# Side-chain swaps in a minibinder against a MarR family regulator

The target is a DNA-binding MarR family transcriptional regulator from Aurantimonas.

Target sequence: MLQDPIVIRGAKSKMPTEEAVNALGVDAAEVALVLKLLSIARSIRAMMGLKLAELGLHAGQDELLLALVPEGTVSVSRLADTLVVRPSTVSKMLDRLVTAGLVERAEDPRDGRRTVVRMTSSGVEMQGRIREVWQGLENELQDIPDQGAATQSLQALQQILNAKLRRLR

Starting binder sequence: MSKAERKLFLAILDYFLDNGLLKAEDFKDEDKLRDKGYDAYIDNGMDAFEADRKLDYLVEWAKEQ

Computed backbone of the complex, before any changes:
Amino acid sequence: MLQDPIVIRGAKSKMPTEEAVNALGVDAAEVALVLKLLSIARSIRAMMGLKLAELGLHAGQDELLLALVPEGTVSVSRLADTLVVRPSTVSKMLDRLVTAGLVERAEDPRDGRRTVVRMTSSGVEMQGRIREVWQGLENELQDIPDQGAATQSLQALQQILNAKLRRLR
Amino acid sequence: MSKAERKLFLAILDYFLDNGLLKAEDFKDEDKLRDKGYDAYIDNGMDAFEADRKLDYLVEWAKEQ
Repeated sequence: MLQDPIVIRGAKSKMPTEEAVNALGVDAAEVALVLKLLSIARSIRAMMGLKLAELGLHAGQDELLLALVPEGTVSVSRLADTLVVRPSTVSKMLDRLVTAGLVERAEDPRDGRRTVVRMTSSGVEMQGRIREVWQGLENELQDIPDQGAATQSLQALQQILNAKLRRLR
Repeated sequence: MSKAERKLFLAILDYFLDNGLLKAEDFKDEDKLRDKGYDAYIDNGMDAFEADRKLDYLVEWAKEQ
């Protein structure tokens, strides 16, 4: 029945999340607007991650593929600058995309020490599917009541935050 | 880093060590730590941008040990 030693040390089912840790320390009556906004952002990212996982992608790979062009190449250094991550992180992201057959590396013909990246035909197709995922999430948000009013309130909040930030400098 | 962020960081680090995703030897070389840490974060659902930021903190934390 039970197999030895299936639930032994190191058998936690999931990496701890901010929600699991936060649930220990936050009273629901004290949930301020700030905490609500942060929670909403996490929910949207989680929904996107689930949809990307159906495509065989980890969260973040969508942005790397969207930074590539359907025809031509982009350098690793430019990708690192565009994505605001270390070149080593781009390299790890690319390793996984190369394994998935979505991109390929090549040497820059103008500088053989530089690596450039090109999408394969499968990569171009996947880029299109990623755009569909993003559009699909946008469409799901239109199902909420008063979506226009919600957008208007968020714009007003952004304006208030920008004014306050400008004042703080 | 906030107290909440530090608490989560340490809980995840404990999880990685408990599950063999990181080992003591990985902390001896920054490049090795980033390589193994990236895989640990990504394979457990963290997006690449957050992982990139967490790896910077992980490396700095390791220097203090």

All structures and binding effects described here are computed, and none is measured.

## R34H and F49R

With R34H in binder helix 3 and F49R in helix 4, computed binding goes down. One swap gives up a full positive charge, and the other puts one in place of an aromatic ring. Neither this variant nor the starting sequence docks convincingly, so contacts cannot explain the loss. The start remains the working design.

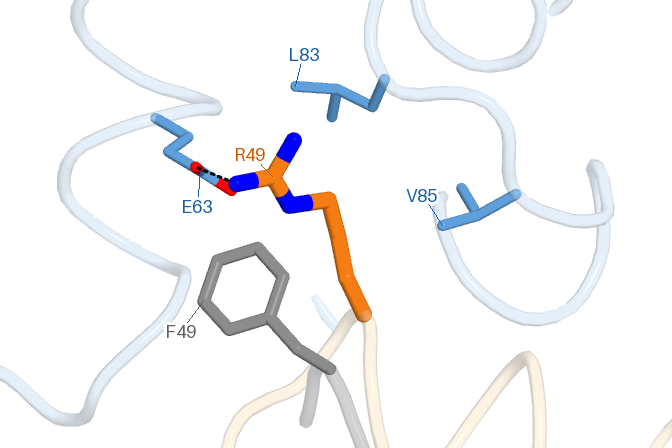
F49R near target E63, L83 and V85 (blue), with the old side chain gray, the new one orange and the old binder overlaid on the new pose. Only one of the repeated predictions is pictured each time, with dashes for its possible hydrogen bonds; the discussion ignores those that don't recur across predictions.

## Y38Q and D56W

Pairing Y38Q with D56W is predicted to be deleterious. Binder helix 3 loses an aromatic ring, while helix 4 trades an acid for a bulky indole. The binder's placement stays uncertain, and neither swap is kept.

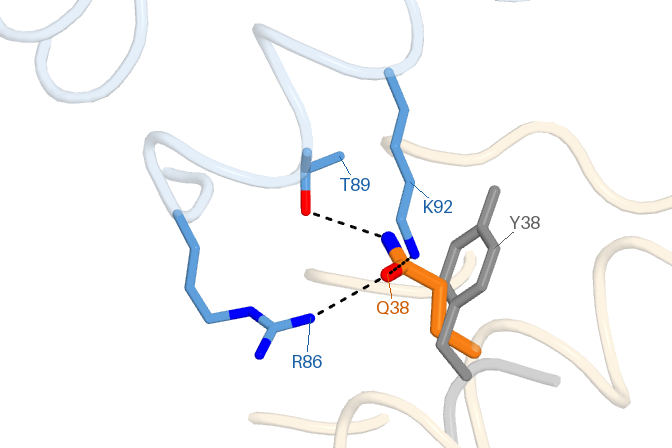
Y38Q with target R86, T89 and K92, the old binder superimposed on the new pose.

## F16M and M46N

Computed binding goes down with F16M and M46N. A flexible chain replaces a ring in binder helix 1, and a loop methionine becomes a small polar amide. No dependable complex emerges to show why, and the working design stands.

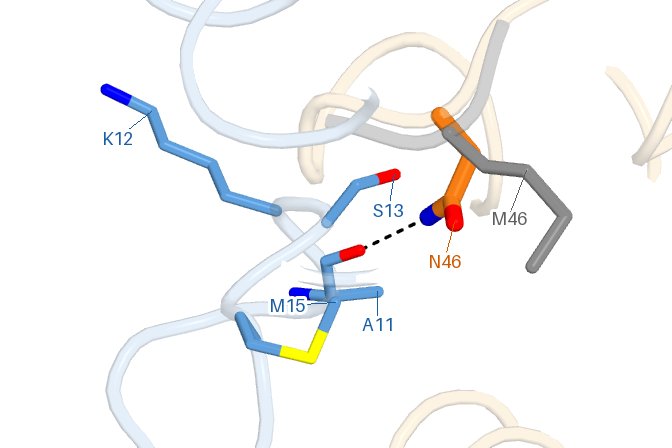
M46N beside target A11, K12, S13 and M15.

## D39A and F49W

The variant carrying D39A and F49W also lowers computed binding. It removes a carboxylate from binder helix 3 and enlarges a ring on helix 4. Its position on the target is unresolved, and it is set aside.

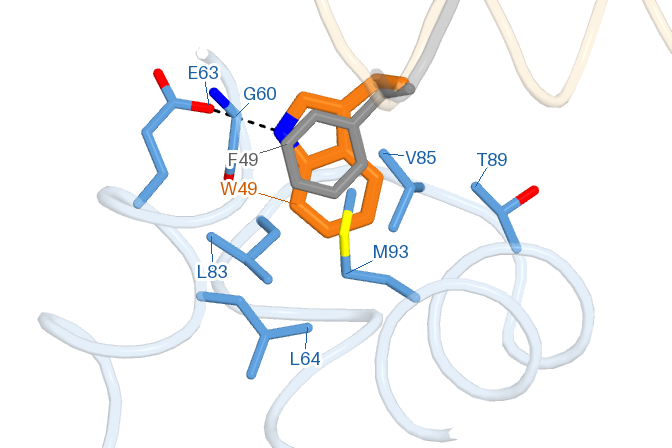
F49W among target G60, E63, L83, V85 and M93, the old binder overlaid on the new pose.

## R34Q and D47E

Together, R34Q and D47E are predicted to be deleterious. The first neutralizes a charge on binder helix 3, and the second lengthens a loop acid by one carbon. There are no trustworthy contacts to interpret, and both are dropped.

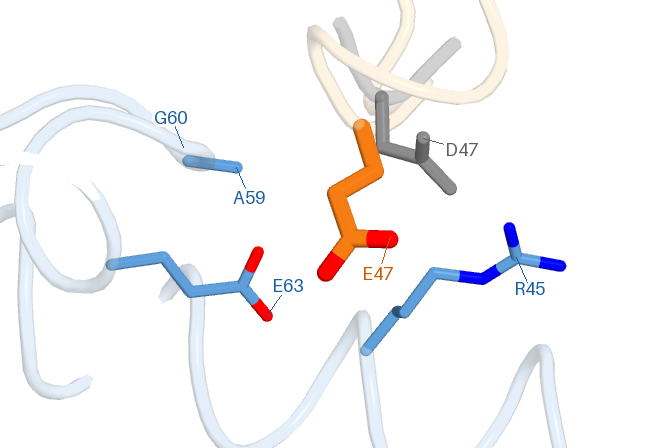
D47E near target R45, A59, G60 and E63.

## D39V and D56W

Swapping in D39V and D56W sends computed binding down. Acids on binder helices 3 and 4 both become hydrophobic, without producing a credible docking. Every variant so far that removes either acid fares worse, which may mean they are useful, although each comes with a second swap.

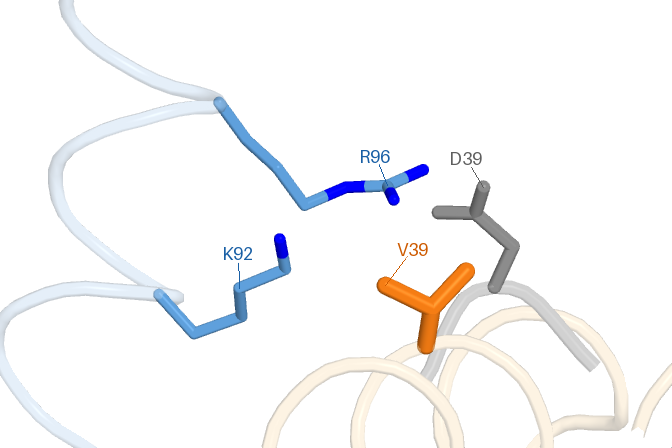
D39V with target K92 and R96.

## Y38F and A48P

The combination of Y38F and A48P is predicted to be about neutral. Binder position 38 keeps its ring but loses the hydroxyl, and proline enters near the start of helix 4, where helices often tolerate it. The binding mode is still undefined, and the start remains the working design.

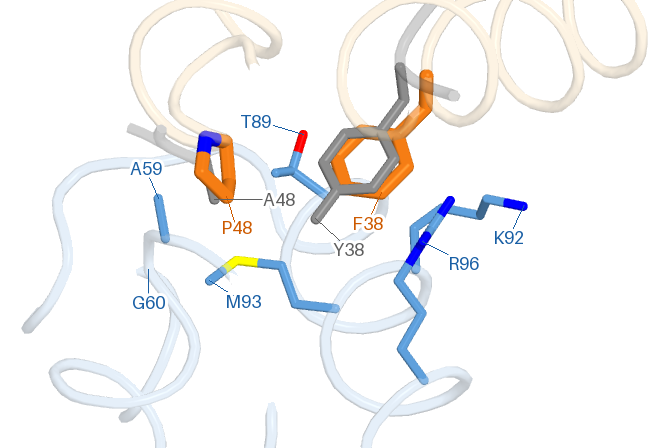
A48P and Y38F with target A59, G60, T89, K92, M93 and R96.

## L8F and N44T

Computed binding falls with L8F and N44T. These put an aromatic ring on binder helix 1 and a beta-branched residue in helix 3. With no reliable placement, the cause is unclear, and neither swap is retained.

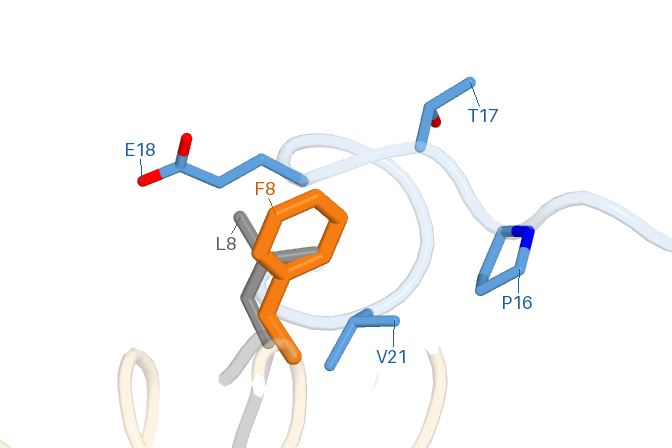
L8F beside target P16, T17, E18 and V21.

## L8R and A48D

With L8R and A48D, computed binding goes up sharply, and the binder now has a well-defined position. On helix 4, binder D48 hydrogen-bonds to target H58, makes a backbone-to-backbone hydrogen bond with target A59, and rests against target G60 and M93. Binder R8, on helix 1, only grazes target S13.

The contacts suggest that D48 matters more: a short polar side chain can reach the histidine while letting the two backbones meet. The swaps arrive together, however, so this is an inference. Both enter the working design.

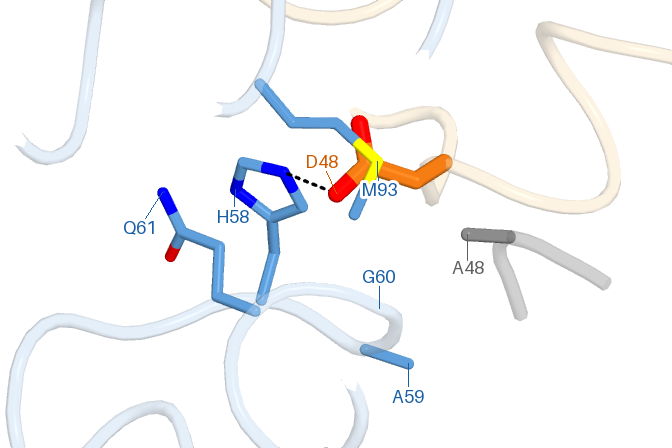
A48D with target H58, A59, G60, Q61 and M93.

## R8Y and M46V

Against the new working design, R8Y with M46V is predicted to be deleterious. Binder Y8 lies against target T17, E18 and V21, and V46 brushes target M15, whereas M46 has no lasting partner. The binder shifts, bringing its K7, I12 and Y15 onto target V21, M15 and K14 respectively, while its D35 stops packing against target K92. The added helix 1 contact apparently does not repay the rearrangement, and the variant is dropped.

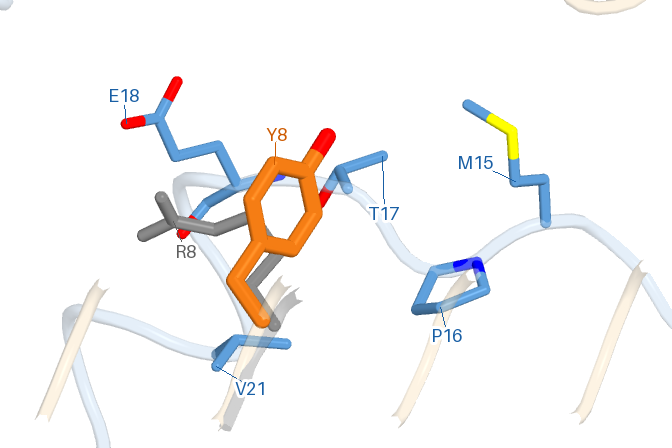
R8Y near target M15, P16, T17, E18 and V21, the old binder overlaid on the new pose.

## R8K and D56E

Computed binding goes down steeply with R8K and D56E, although both preserve charge. Binder K8 has no consistent contact, while E56 keeps the packing and salt bridge that D56 makes with target R86. The binder moves, and its R34 no longer lies against R86. The longer acid may hold the bridge at the expense of the surrounding fit, but the effect of K8 cannot be separated out. R8 and D56 stay.

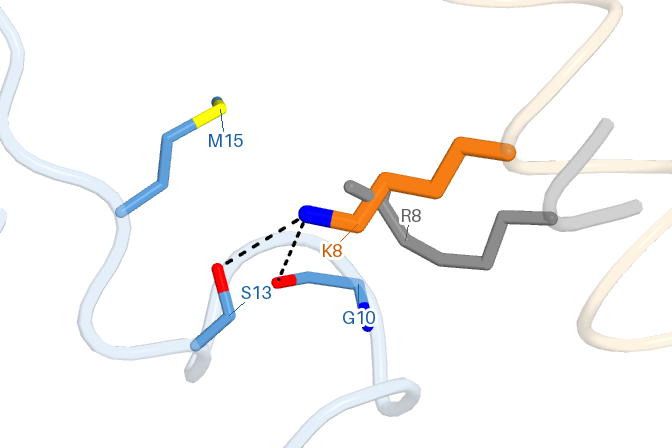
R8K with target G10, S13 and M15.

## R8L and F49Y

The pair R8L and F49Y is predicted to be deleterious. Binder L8 meets target P16, T17, E18 and V21. Binder Y49 keeps the contacts of F49 with target G60, E63 and V85, and adds contact with target L83 and a hydrogen bond to E63. The binder also repositions. These gains do not explain the decline, and they show that a busier interface need not be a better one. Neither swap is kept.

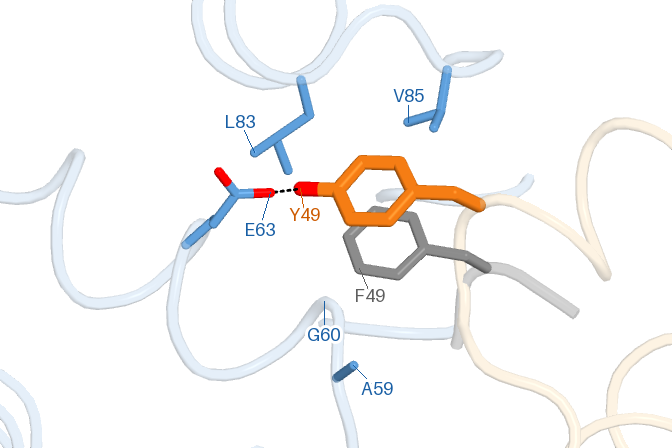
F49Y among target A59, G60, E63, L83 and V85.

## Y15F and D48A

Introducing Y15F and D48A takes computed binding far down. Binder A48 still touches target M93 but lacks the hydrogen bonds to H58 and A59 and the contact with G60. As the complex rearranges, binder Y38 leaves target M93 and R96, and the ring at binder position 15 moves from target I6 to target I8. Losing the aspartate's polar anchor is the likelier cause, though Y15F may contribute. The working design is unchanged.

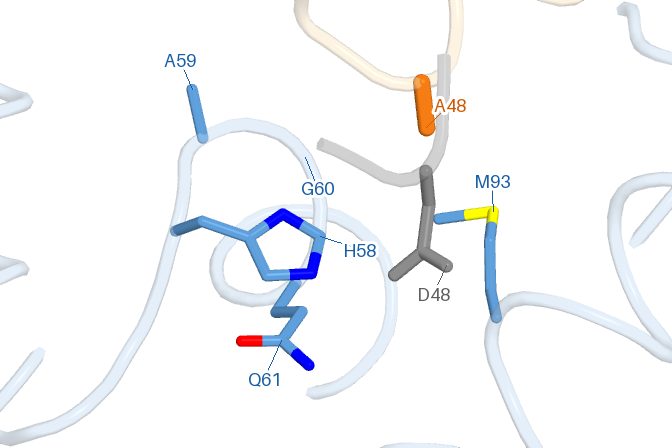
D48A with target H58, A59, G60, Q61 and M93.

## D48A and D52E

D48A combined with D52E is predicted to be strongly deleterious, and the binder no longer docks reliably. In the working design, D52 on helix 4 sits against target V85 and T89, hydrogen-bonding to T89 and the backbone of R86. Such bonds depend on exact reach, so a longer acid could plausibly disturb them just as the D48 anchor disappears. Both aspartates are retained.

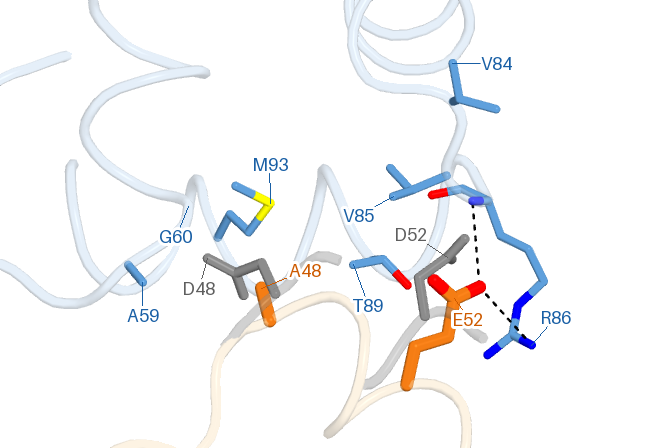
D52E and D48A with target A59, G60, V85, R86, T89 and M93.

## I12D and D35S

Computed binding goes up with I12D and D35S. On binder helix 3, S35 replaces a salt bridge to target K92 with a hydrogen bond and still lies against that lysine, so a small neutral group seems sufficient here. Binder position 12, on helix 1, has no persistent target contact before or after. The contacts do not reveal which swap helps, and both join the working design.

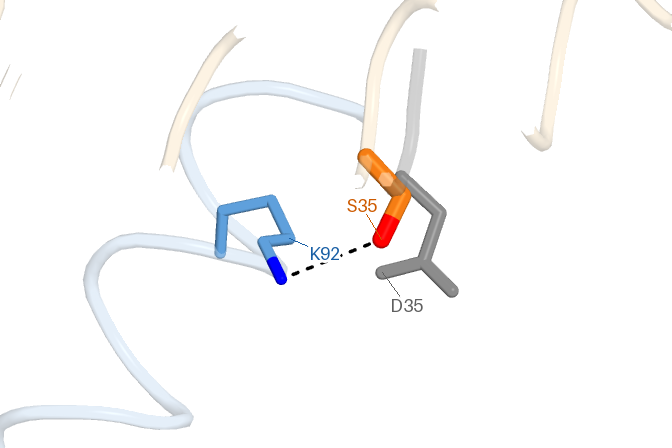
D35S beside target K92.

## K3R and M46A

The variant with K3R and M46A is predicted to be beneficial. One swap preserves a positive charge on binder helix 1, and the other trims a hydrophobic loop residue just before D47 and D48. Neither position steadily engages the target in either form, so any effect is presumably indirect, perhaps through the shape of the loop. Both are carried forward.

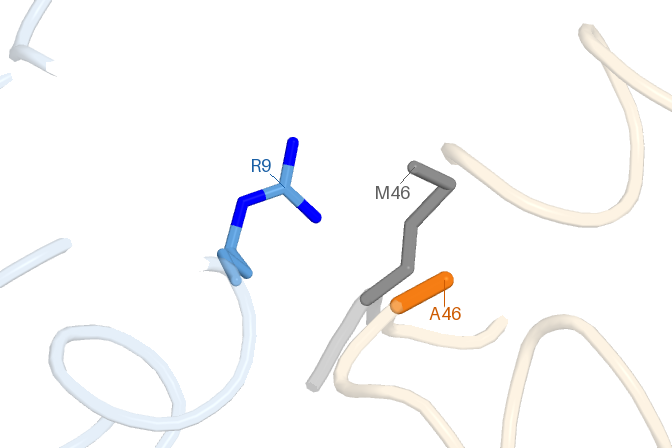
M46A with target R9.

## R34Q and Y38W

Computed binding drops heavily with R34Q and Y38W, and the binder's placement becomes uncertain. In the working design, Y38 nestles among target T89, K92, M93 and R96, while binder R34 lies against target R86 despite their like charges. Tryptophan may be too large for the tyrosine's site, and glutamine may not reproduce the arginine's packing. Either could account for the loss, and neither is kept.

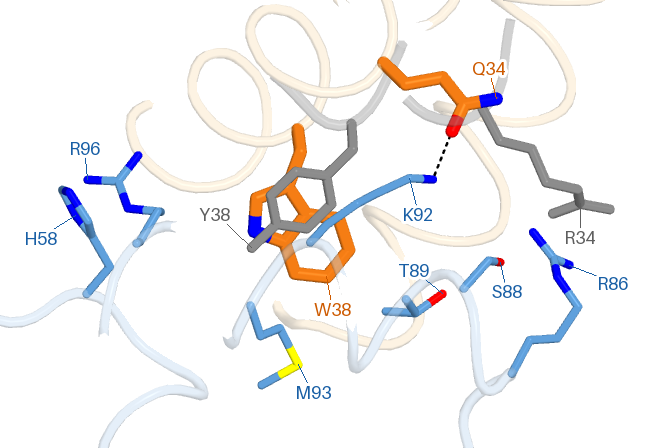
Y38W and R34Q with target H58, R86, T89, K92, M93 and R96.

## R34E and D43N

R34E and D43N, both on binder helix 3, are together predicted to be highly deleterious. E34 gains a salt bridge to target R86 and a hydrogen bond to target S88, but N43 loses the bridge that D43 makes to target R96.

The binder shifts. Its D48 now pairs with R96, its L55 meets R86, and its Y38 hydrogen-bonds to R96. Meanwhile, Y38 stops packing against target M93 and R96, as does binder S35 against target K92. The new interactions seem a poor exchange for the original seating of helix 3, and the working design stands.

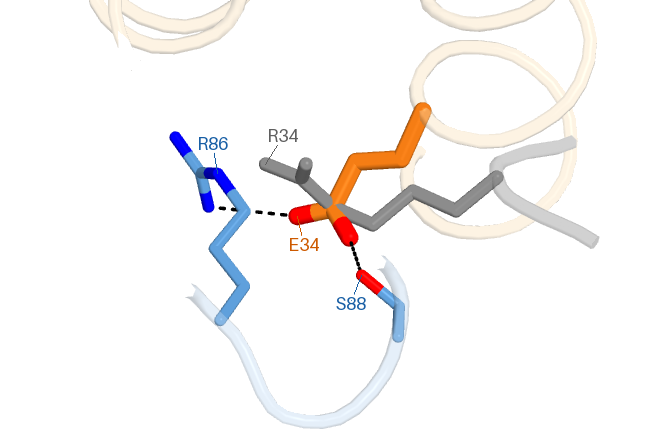
R34E beside target R86 and S88.

## G45N and D56P

With G45N and D56P, computed binding goes down by a wide margin, and no convincing complex remains. Proline cannot make the salt bridge from binder position 56 to target R86, and it is likely to distort helix 4. Binder G45 has no regular target contact, but replacing a loop glycine can alter a turn. Both swaps are discarded.

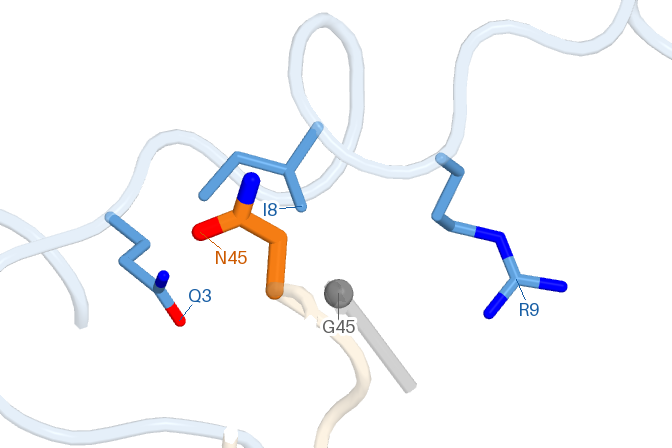
G45N near target Q3, I8 and R9, the variant overlaid on the earlier design's pose.

## The design with K3R, L8R, I12D, D35S, M46A and A48D

The best design overall carries these six swaps. Its computed binding is far above that of the start, and its interface is predicted with confidence.

Final binder sequence: MSRAERKRFLADLDYFLDNGLLKAEDFKDEDKLRSKGYDAYIDNGADDFEADRKLDYLVEWAKEQ

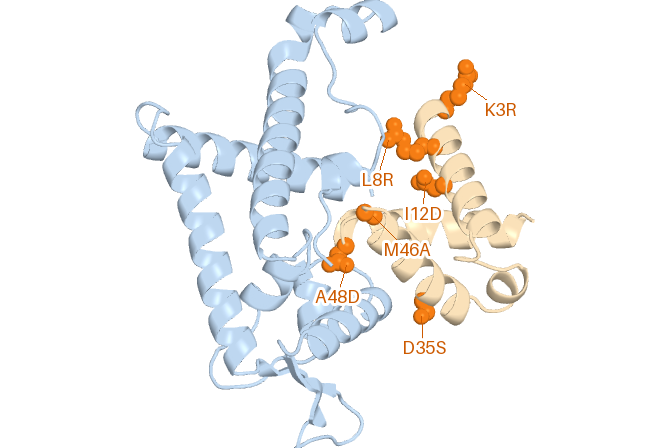
The whole final complex, with the target pale blue, the binder pale orange and side chains that differ from the start as orange spheres.

## What this target wants from a binder

The predictions favor an acidic face on binder helices 3 and 4, with aromatic rings set among the charges. On helix 4, they favor short acids: D48 for target H58 and the backbone around A59 to Q61, D52 for target T89 and the R86 backbone, and D56 for the charge of R86. Binder F49 covers target G60, E63 and V85, and the nearby loop residue D47 rests on target A59.

On helix 3, the favored arrangement places Y38 against target T89, K92, M93 and R96, with I42 against target H58 and R96. Binder D39 bridges to both K92 and R96, D43 bridges to R96, and the small polar S35 hydrogen-bonds to K92. Binder R34 sits near target R86, and binder R8 near target K14. These like-charge pairs look unfavorable, yet every variant replacing either arginine lowers computed binding.

Because all swaps come in pairs, preferences at single positions remain inferences. Within that limit, the predictions argue against removing or lengthening the helix 4 aspartates at the interface, neutralizing D39 or D43, enlarging the rings at 38 and 49, or placing proline in the middle of helix 4. They also give no support to seeking extra hydrophobic contact through helix 1 when it moves the binder from its position on the target.